Q: What surface does the binder cover? The target is a bacterial methyltransferase type 11 domain-containing protein: MKILDVGCGAAKKEGATGIDVSSYPCVDIVYDLNKYPWPIPDSSFDIALCKDVVEHLDNVIGMMEELHRVLKSGGKIIIYTPHFSNPNSFRDPTHKHHFSYGTFDYFTGDISYPVYSKKKFKMLKKEFIFIKPYALGKWLAKLSTVRYEKYYCHRSPPHGLYFEIEVIK

The starting binder is a nanobody: QVQLAESGGGLVQPGGSLRLSCSASGGIDSLLLVGWYRQAPGKQRELVASIFITGSSPTNYADSVKGRFTISRDNVEKRVYLEMNNLKPEDTAVYYCNAYYRFDFYWGQGTQVTVSS

The predicted pose of the binder on its target:
């Protein structure tokens, strides 16, 4: 089982291979993630962890295609990122992208528009993440994700978005 | 907040078989990855086998158990199984279910497997 921690910073997931632009002691591969290709062989990892990183990168399409390259067939991309309705999406001045529940549907084909990459992906899970167990937004999202995000997310924003995406080769 | 429960351990003779079972609070379907680890007295915990729960379900095995052990999932009973065949004395250990969920690992309390004549 090989796990890549993408943008691992100073707190790499135990047992993972860490890649980050910063040279913290836990970083195994010091590299600018905006430069392709990453110094990682094709099909070498089972899981790529992308916690709080996708919002900082220049090119979401480029990142997704590079993750497709470095993951094995059936490999999993795990993404956590702030929701656009949470102030945290805009608080950090280095954030370049703001995400909705449907953003990665443009890679998996669960939309009525053409996808943005010829690389194949499958959406396994997408969730609004709430820290507080009794958040009103959590219950509204369970009733209807479309209505929650369209009408109510600013009143009771999620802490973030969670995605599990399978690479198909 | 994922709680795992193992069952199916016990005492068997060399060459015997056991099936371990793992269940999770809220069911296994929400987990990304389930694995079996084992720890013999005085040794480090080691991976035995693992299976992805969501999507395609590729498996991984320790070399010492390949061809003898099989990891699988049951979508009806919502459990992960470890079928252990042709058991040897060196397979004696506490076996732990392990699950990966939302960037964290969760551990069961373990079940004892003893292979002894």
């Amino acid at each position: 089982m090989k796990i890549l921690d993408v943008g691992c910073g100073a707190a790499k997931k135990e047992g993972a291979t860490g890649i980050d632009v910063s040279s913290y002691p836990c970083v195994d591969i010091v590299y600018d993630l905006n430069k392709y290709p990453w110094p990682i062989p094709d099909s070498s990892f089972d899981i790529a962890l992308c916690k709080d990183v996708v919002e900082h990168l220049d090119n979401v399409i480029g990142m997704m295609e590079e993750l497709h390259r470095v993951l094995k067939s059936g490999g999993k991309i795990i993404i956590y990122t702030p929701h656009f309705s949470n102030p945290n999406s805009f608080r950090d001045p280095t954030h370049k992208h703001h995400f909705s529940y449907g953003t990665f549907d443009y890679f998996t084909g669960d939309i009525s528009y053409p996808v943005y990459s010829k690389k194949k992906f499958k959406m396994l899970k997408k969730e609004f993440i709430f820290i507080k167990p009794y958040a009103l937004g959590k219950w509204l999202a369970k009733l209807s994700t479309v209505r929650y995000e369209k009408y109510y997310c600013h009143r009771s924003p999620p802490h973030g978005l969670y995605f599990e995406i399978e690479v198909i080769k | 907040q994922v709680q795992l429960a193992e069952s199916g351990g016990g005492l068997v003779q060399p060459g015997g078989s056991l099936r371990l079972s793992c269940s999770a609070s809220g069911g296994i379907d929400s987990l990304l990855l389930v694995g079996w680890y084992r720890q013999a007295p005085g040794k480090q915990r080691e991976l035995v086998a693992s299976i992805f729960i969501t999507g395609s379900s590729p498996t991984n095995y320790a070399d010492s158990v390949k061809g003898r052990f099989t990891i699988s999932r049951d979508n009806v009973e919502k459990r992960v199984y470890l079928e252990m065949n042709n058991l040897k004395p060196e397979d004696t250990a506490v076996y732990y279910c392990n699950a990966y969920y939302r960037f964290d690992f969760y551990w069961g309390q373990g079940t004892q497997v003893t292979v002894s004549s």

A: It covers mostly strands, where hydrophobic target residues such as Ile47, Leu49 and Ile78 are bordered by lysines and glutamates. Numbering is sequential along each chain, not by an antibody scheme. All structures and outcomes here are computed, not measured.

Q: Would mutating the binder's Gly55 to Ala, Ser56 to Thr and Phe103 to Tyr hurt its grip?

A: Yes, predicted binding weakens, so the starting design stays. In CDR3, Phe103 rests against target Leu49, Ile78, Tyr80 and Tyr162, where an added hydroxyl may fit poorly. No reliable pose emerges, however, and the two CDR2 mutations could also matter.

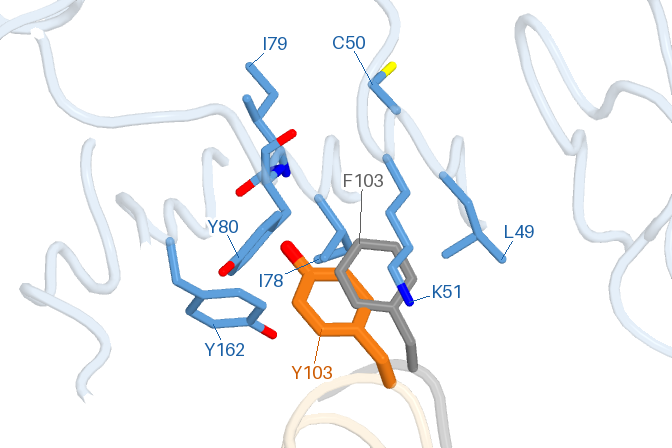
Phe103 to Tyr, overlaid on the earlier pose near target Leu49, Ile78 and Tyr80, with the old side chain gray, the new orange and target residues blue. The close-ups each come from a single predicted structure, whose polar contacts are dashed; the discussion ignores those that don't recur across predictions.

Q: Could Tyr101 to Asn, Phe103 to Trp and Phe105 to Leu give a tighter hold?

A: No, the predicted hold is far looser, with no dependable placement. Tyr101 has no steady contact to lose, but tryptophan may crowd position 103, and leucine removes the ring lying against target Ile3.

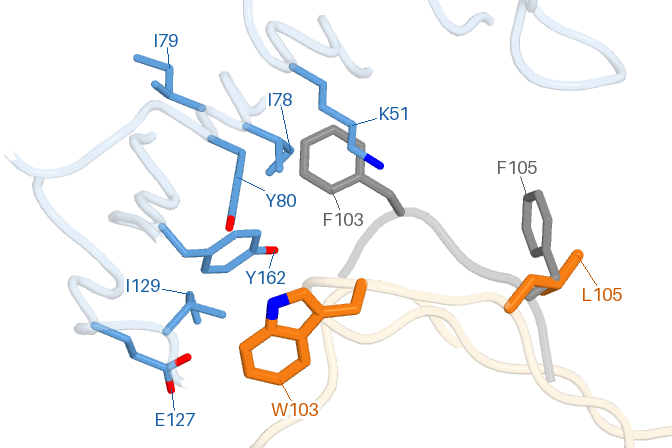
Phe103 to Trp and Phe105 to Leu, overlaid on the earlier pose near target Ile78, Tyr80 and Tyr162.

Q: Do Ser30 to Lys, Ser50 to Tyr and Phe52 to Val improve complementarity?

A: No, predicted binding worsens greatly, and the pose is uncertain. Valine probably cannot match Phe52's reach across target Met1, Asp46, Ile47 and Lys76, while Lys30 would bring like charge toward target Lys125.

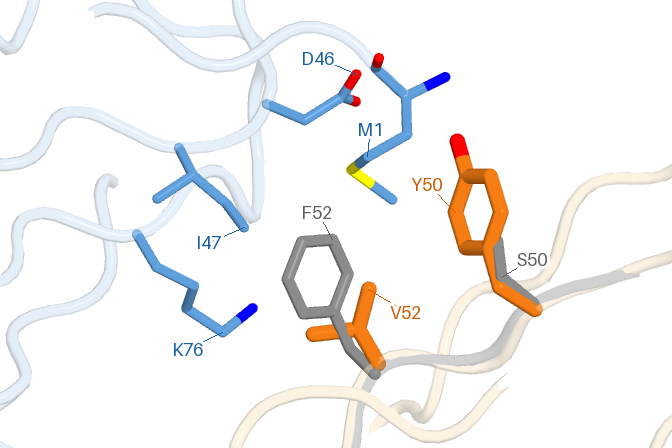
Phe52 to Val and Ser50 to Tyr, overlaid on the earlier pose near target Met1, Ile47 and Lys76.

Q: Do Ser56 to Thr, Tyr100 to Phe and Tyr101 to Lys do anything to binding?

A: Yes, they greatly strengthen predicted binding, making this the best design so far. Thr56 retains serine's hydrogen bonds to target Lys76 and Glu166. Phe100 still meets target Leu49, perhaps more comfortably without a hydroxyl. Lys101 makes no steady contact, and binder Thr54 loses its bond to target Glu164, so the contacts leave the gain unexplained.

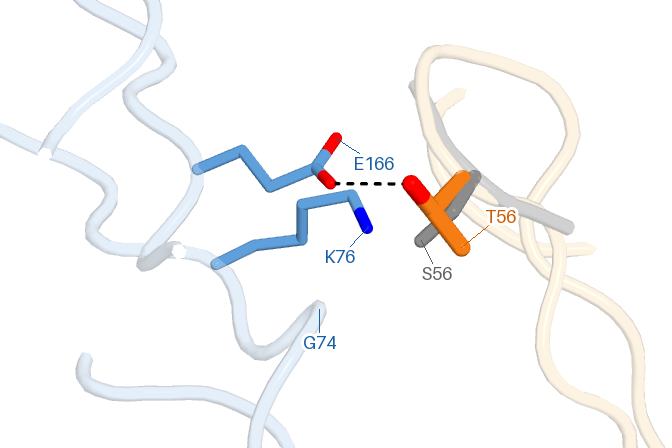
Ser56 to Thr beside target Lys76 and Glu166.

Q: True or false: adding Leu33 to Pro, Thr56 to Lys and Phe100 to Met weakens binding.

A: True, it is predicted to be much weaker, without a trustworthy pose. Proline may distort CDR1 where Leu33 meets target Met1. Lysine lacks the hydroxyl suited to target Glu166, and methionine replaces the ring against target Leu49.

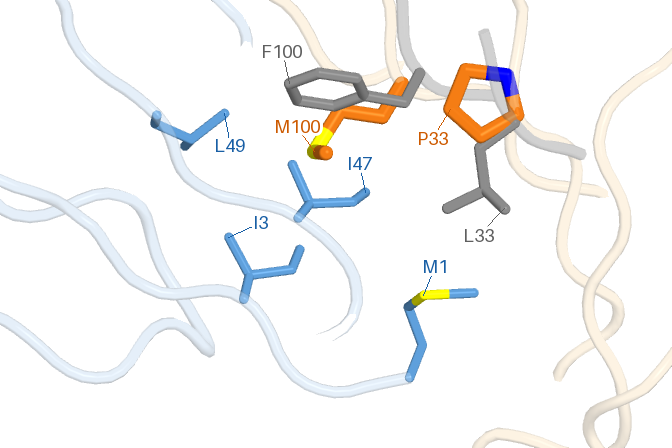
Phe100 to Met and Leu33 to Pro, overlaid on the earlier pose near target Met1 and Leu49.

Q: Would Ser30 to Arg, Thr56 to Asn and Phe100 to Arg hurt the grip?

A: Yes, severely, in a prediction that settles on no pose. The arginines would put positive charge beside target Lys125 and hydrophobic Leu49, while asparagine may miss threonine's hydrogen-bond geometry.

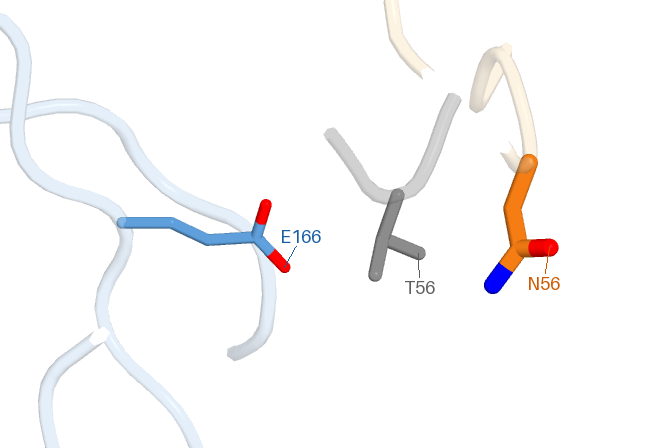
Thr56 to Asn, overlaid on the earlier pose beside target Glu166.

Q: Could Thr54 to Trp, Phe100 to Tyr and Arg102 to Val tighten the hold?

A: No, the computed hold is far looser and its geometry unresolved. Valine cannot reproduce Arg102's salt bridge to target Glu127. Tryptophan adds bulk at a marginal contact, and Tyr100 undoes part of the earlier gain's mutation set.

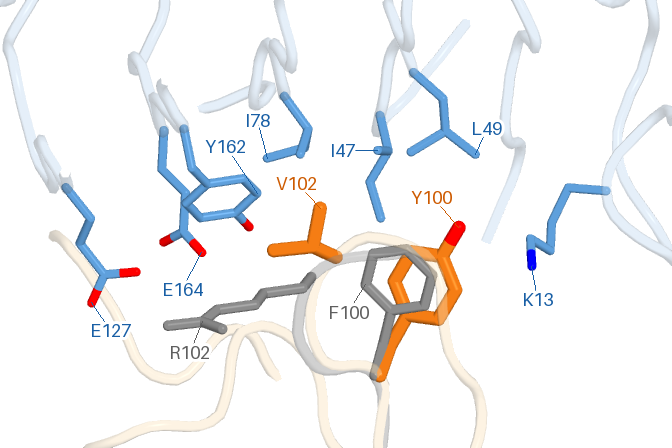
Arg102 to Val and Phe100 to Tyr, overlaid on the earlier pose near target Leu49, Glu127 and Tyr162.

Q: Do Leu32 to Phe, Gly55 to Asn and Arg102 to Ile improve complementarity?

A: No, modelled binding is much worse, with no reliable pose. Isoleucine also forfeits the salt bridge, and phenylalanine may be too large where Leu32 meets target Ile47, Lys76 and Ile78.

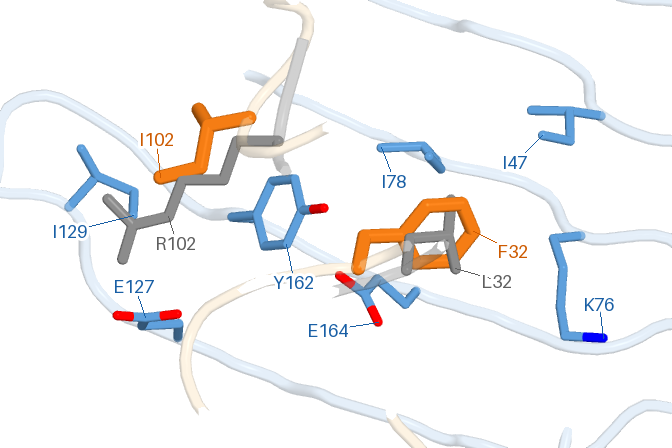
Leu32 to Phe and Arg102 to Ile near target Ile78, Glu127 and Tyr162.

Q: Do Leu32 to Phe, Pro58 to Asp and Phe103 to Tyr affect binding?

A: Yes, they sharply weaken predicted binding. Phe32 keeps leucine's contacts and Asp58 stays peripheral, but Tyr103 loses target Ile78, Tyr80 and Tyr162. Binder Asp104 also loses its salt bridge to target Lys13, and Phe105 leaves target Ile3. Despite new contacts elsewhere, this suggests a poorly seated CDR3.

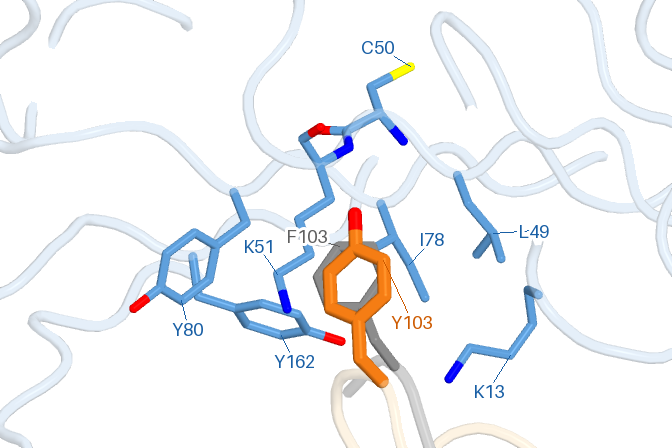
Phe103 to Tyr among target Lys13, Leu49, Lys51 and Tyr80.

Q: True or false: Leu32 to Tyr, Leu33 to Glu and Arg102 to His weaken binding.

A: True, predicted binding falls steeply, and no placement is convincing. Both leucines trade nonpolar packing for more polar chemistry, and histidine, shorter and mostly neutral, is an unlikely salt-bridge partner for target Glu127.

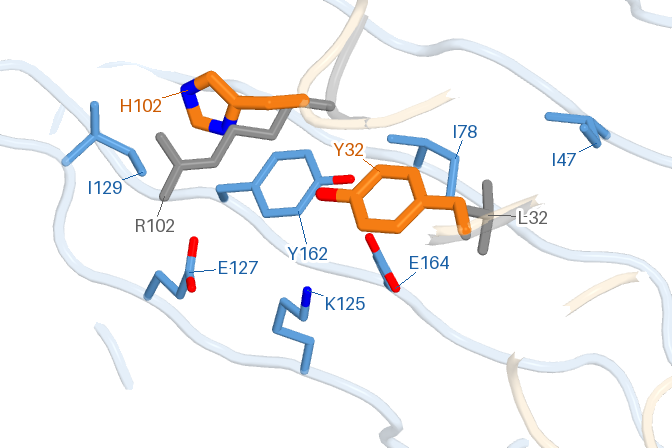
Leu32 to Tyr and Arg102 to His, overlaid on the earlier pose near target Ile78 and Glu127.

Q: Would Phe52 to Asp, Thr54 to His and Phe103 to His hurt the grip?

A: Yes, the predicted grip is far weaker. The binder docks differently, with Asp52 pairing with target Arg147 and His103 meeting target Arg155. Losing both phenylalanines plausibly removes its anchors on the original patch.

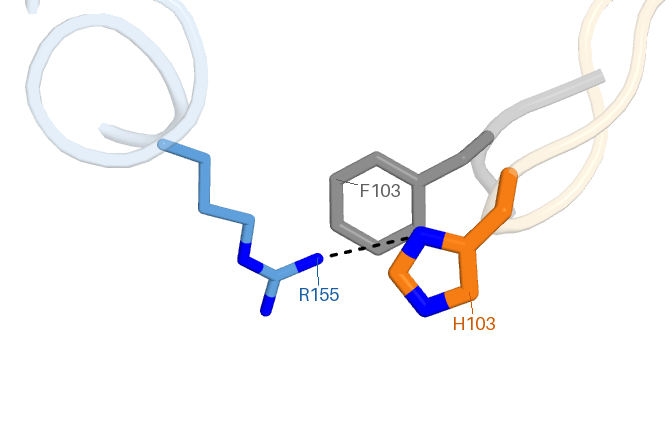
Phe103 to His beside target Arg155, with the old binder overlaid on the new pose.

Q: Could Ser30 to Asp, Val34 to Ile and Pro58 to Thr tighten the hold?

A: Yes, the predicted hold is tighter, and this becomes the best design so far. In CDR1, Asp30 keeps the backbone hydrogen bond to target Lys125 and adds a salt bridge. Ile34 makes no steady contact and Thr58 only grazes target Ser73. The charge pair is a plausible cause, though it is never tested alone.

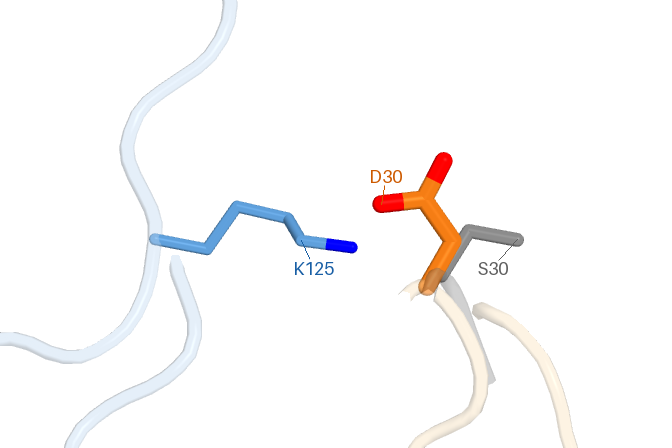
Ser30 to Asp beside target Lys125.

Q: From there, do Gly55 to Tyr, Thr56 to Arg and Phe103 to Asp improve complementarity?

A: No, predicted binding worsens greatly and the pose shifts. Asp103 bonds to target Lys51 and Tyr80 but abandons Leu49, Ile78 and Tyr162, while Arg56 leaves target Glu166 for Ser73 and Lys169. The new polar bonds apparently cannot repay what is lost.

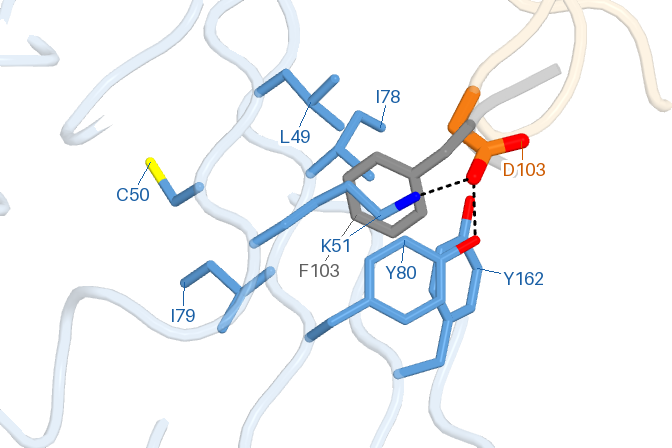
Phe103 to Asp among target Leu49, Lys51 and Tyr80.

Q: Do Thr54 to His, Gly55 to Tyr and Asp104 to Tyr change binding?

A: Yes, computed binding is far weaker. Tyr55 gains contacts with target Lys76, Leu124 and Glu164, but His54 finds no steady partner, position 104 loses its salt bridge to target Lys13, and Thr56 loses its backbone bond to target Glu166. Those losses may outweigh the extra packing.

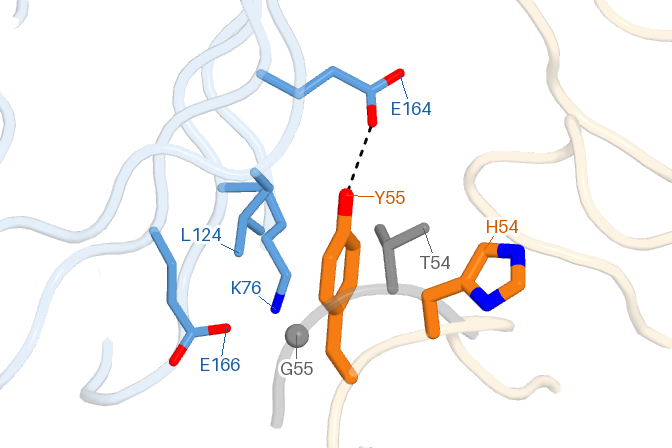
Gly55 to Tyr and Thr54 to His near target Lys76, Leu124 and Glu164.

Q: True or false: Leu32 to Tyr, Phe100 to Leu and Asp104 to Gln weaken binding.

A: True, predicted binding is much weaker, with an unresolved pose. Neutral glutamine cannot form the salt bridge to target Lys13, tyrosine may crowd target Ile78, and leucine may cover target Leu49 less well.

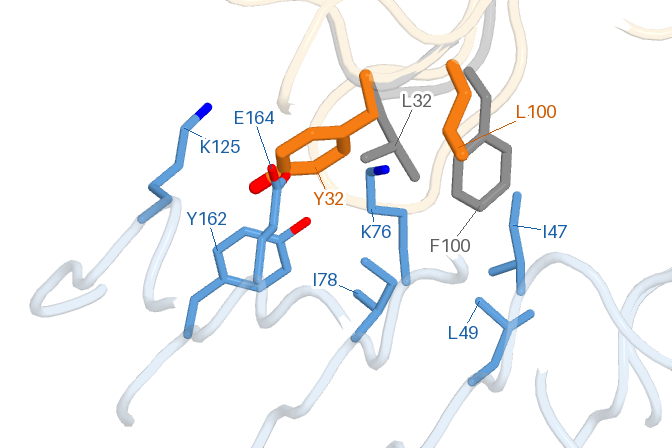
Leu32 to Tyr and Phe100 to Leu, overlaid on the earlier pose near target Leu49 and Ile78.

Q: Which design comes out best overall?

A: The one carrying Ser30 to Asp, Val34 to Ile, Ser56 to Thr, Pro58 to Thr, Tyr100 to Phe and Tyr101 to Lys. It is predicted to bind far better than the start, with a moderately confident interface: QVQLAESGGGLVQPGGSLRLSCSASGGIDDLLLIGWYRQAPGKQRELVASIFITGTSTTNYADSVKGRFTISRDNVEKRVYLEMNNLKPEDTAVYYCNAFKRFDFYWGQGTQVTVSS

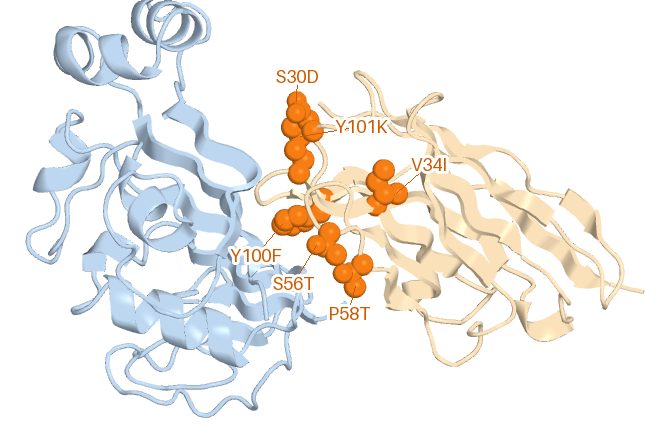
The final complex, target pale blue and binder pale orange, with side chains differing from the start as orange spheres.

Q: What does this target want from a binder?

A: The predictions favor a hydrophobic center: binder phenylalanines at 52, 100, 103 and 105 and leucines at 32 and 33, covering target Met1, Ile3, Ile47, Leu49, Ile78 and Tyr80. Around it they favor matched charges, with binder Asp30, Arg102 and Asp104 facing target Lys125, Glu127 and Lys13, and a small hydroxyl side chain at 56 for target Glu166.

Although grouped mutations blur individual effects, the predictions argue against replacing Phe103, enlarging Leu32, crowding positions 54 and 55, putting positive charge at 30, or giving up the CDR3 salt bridges.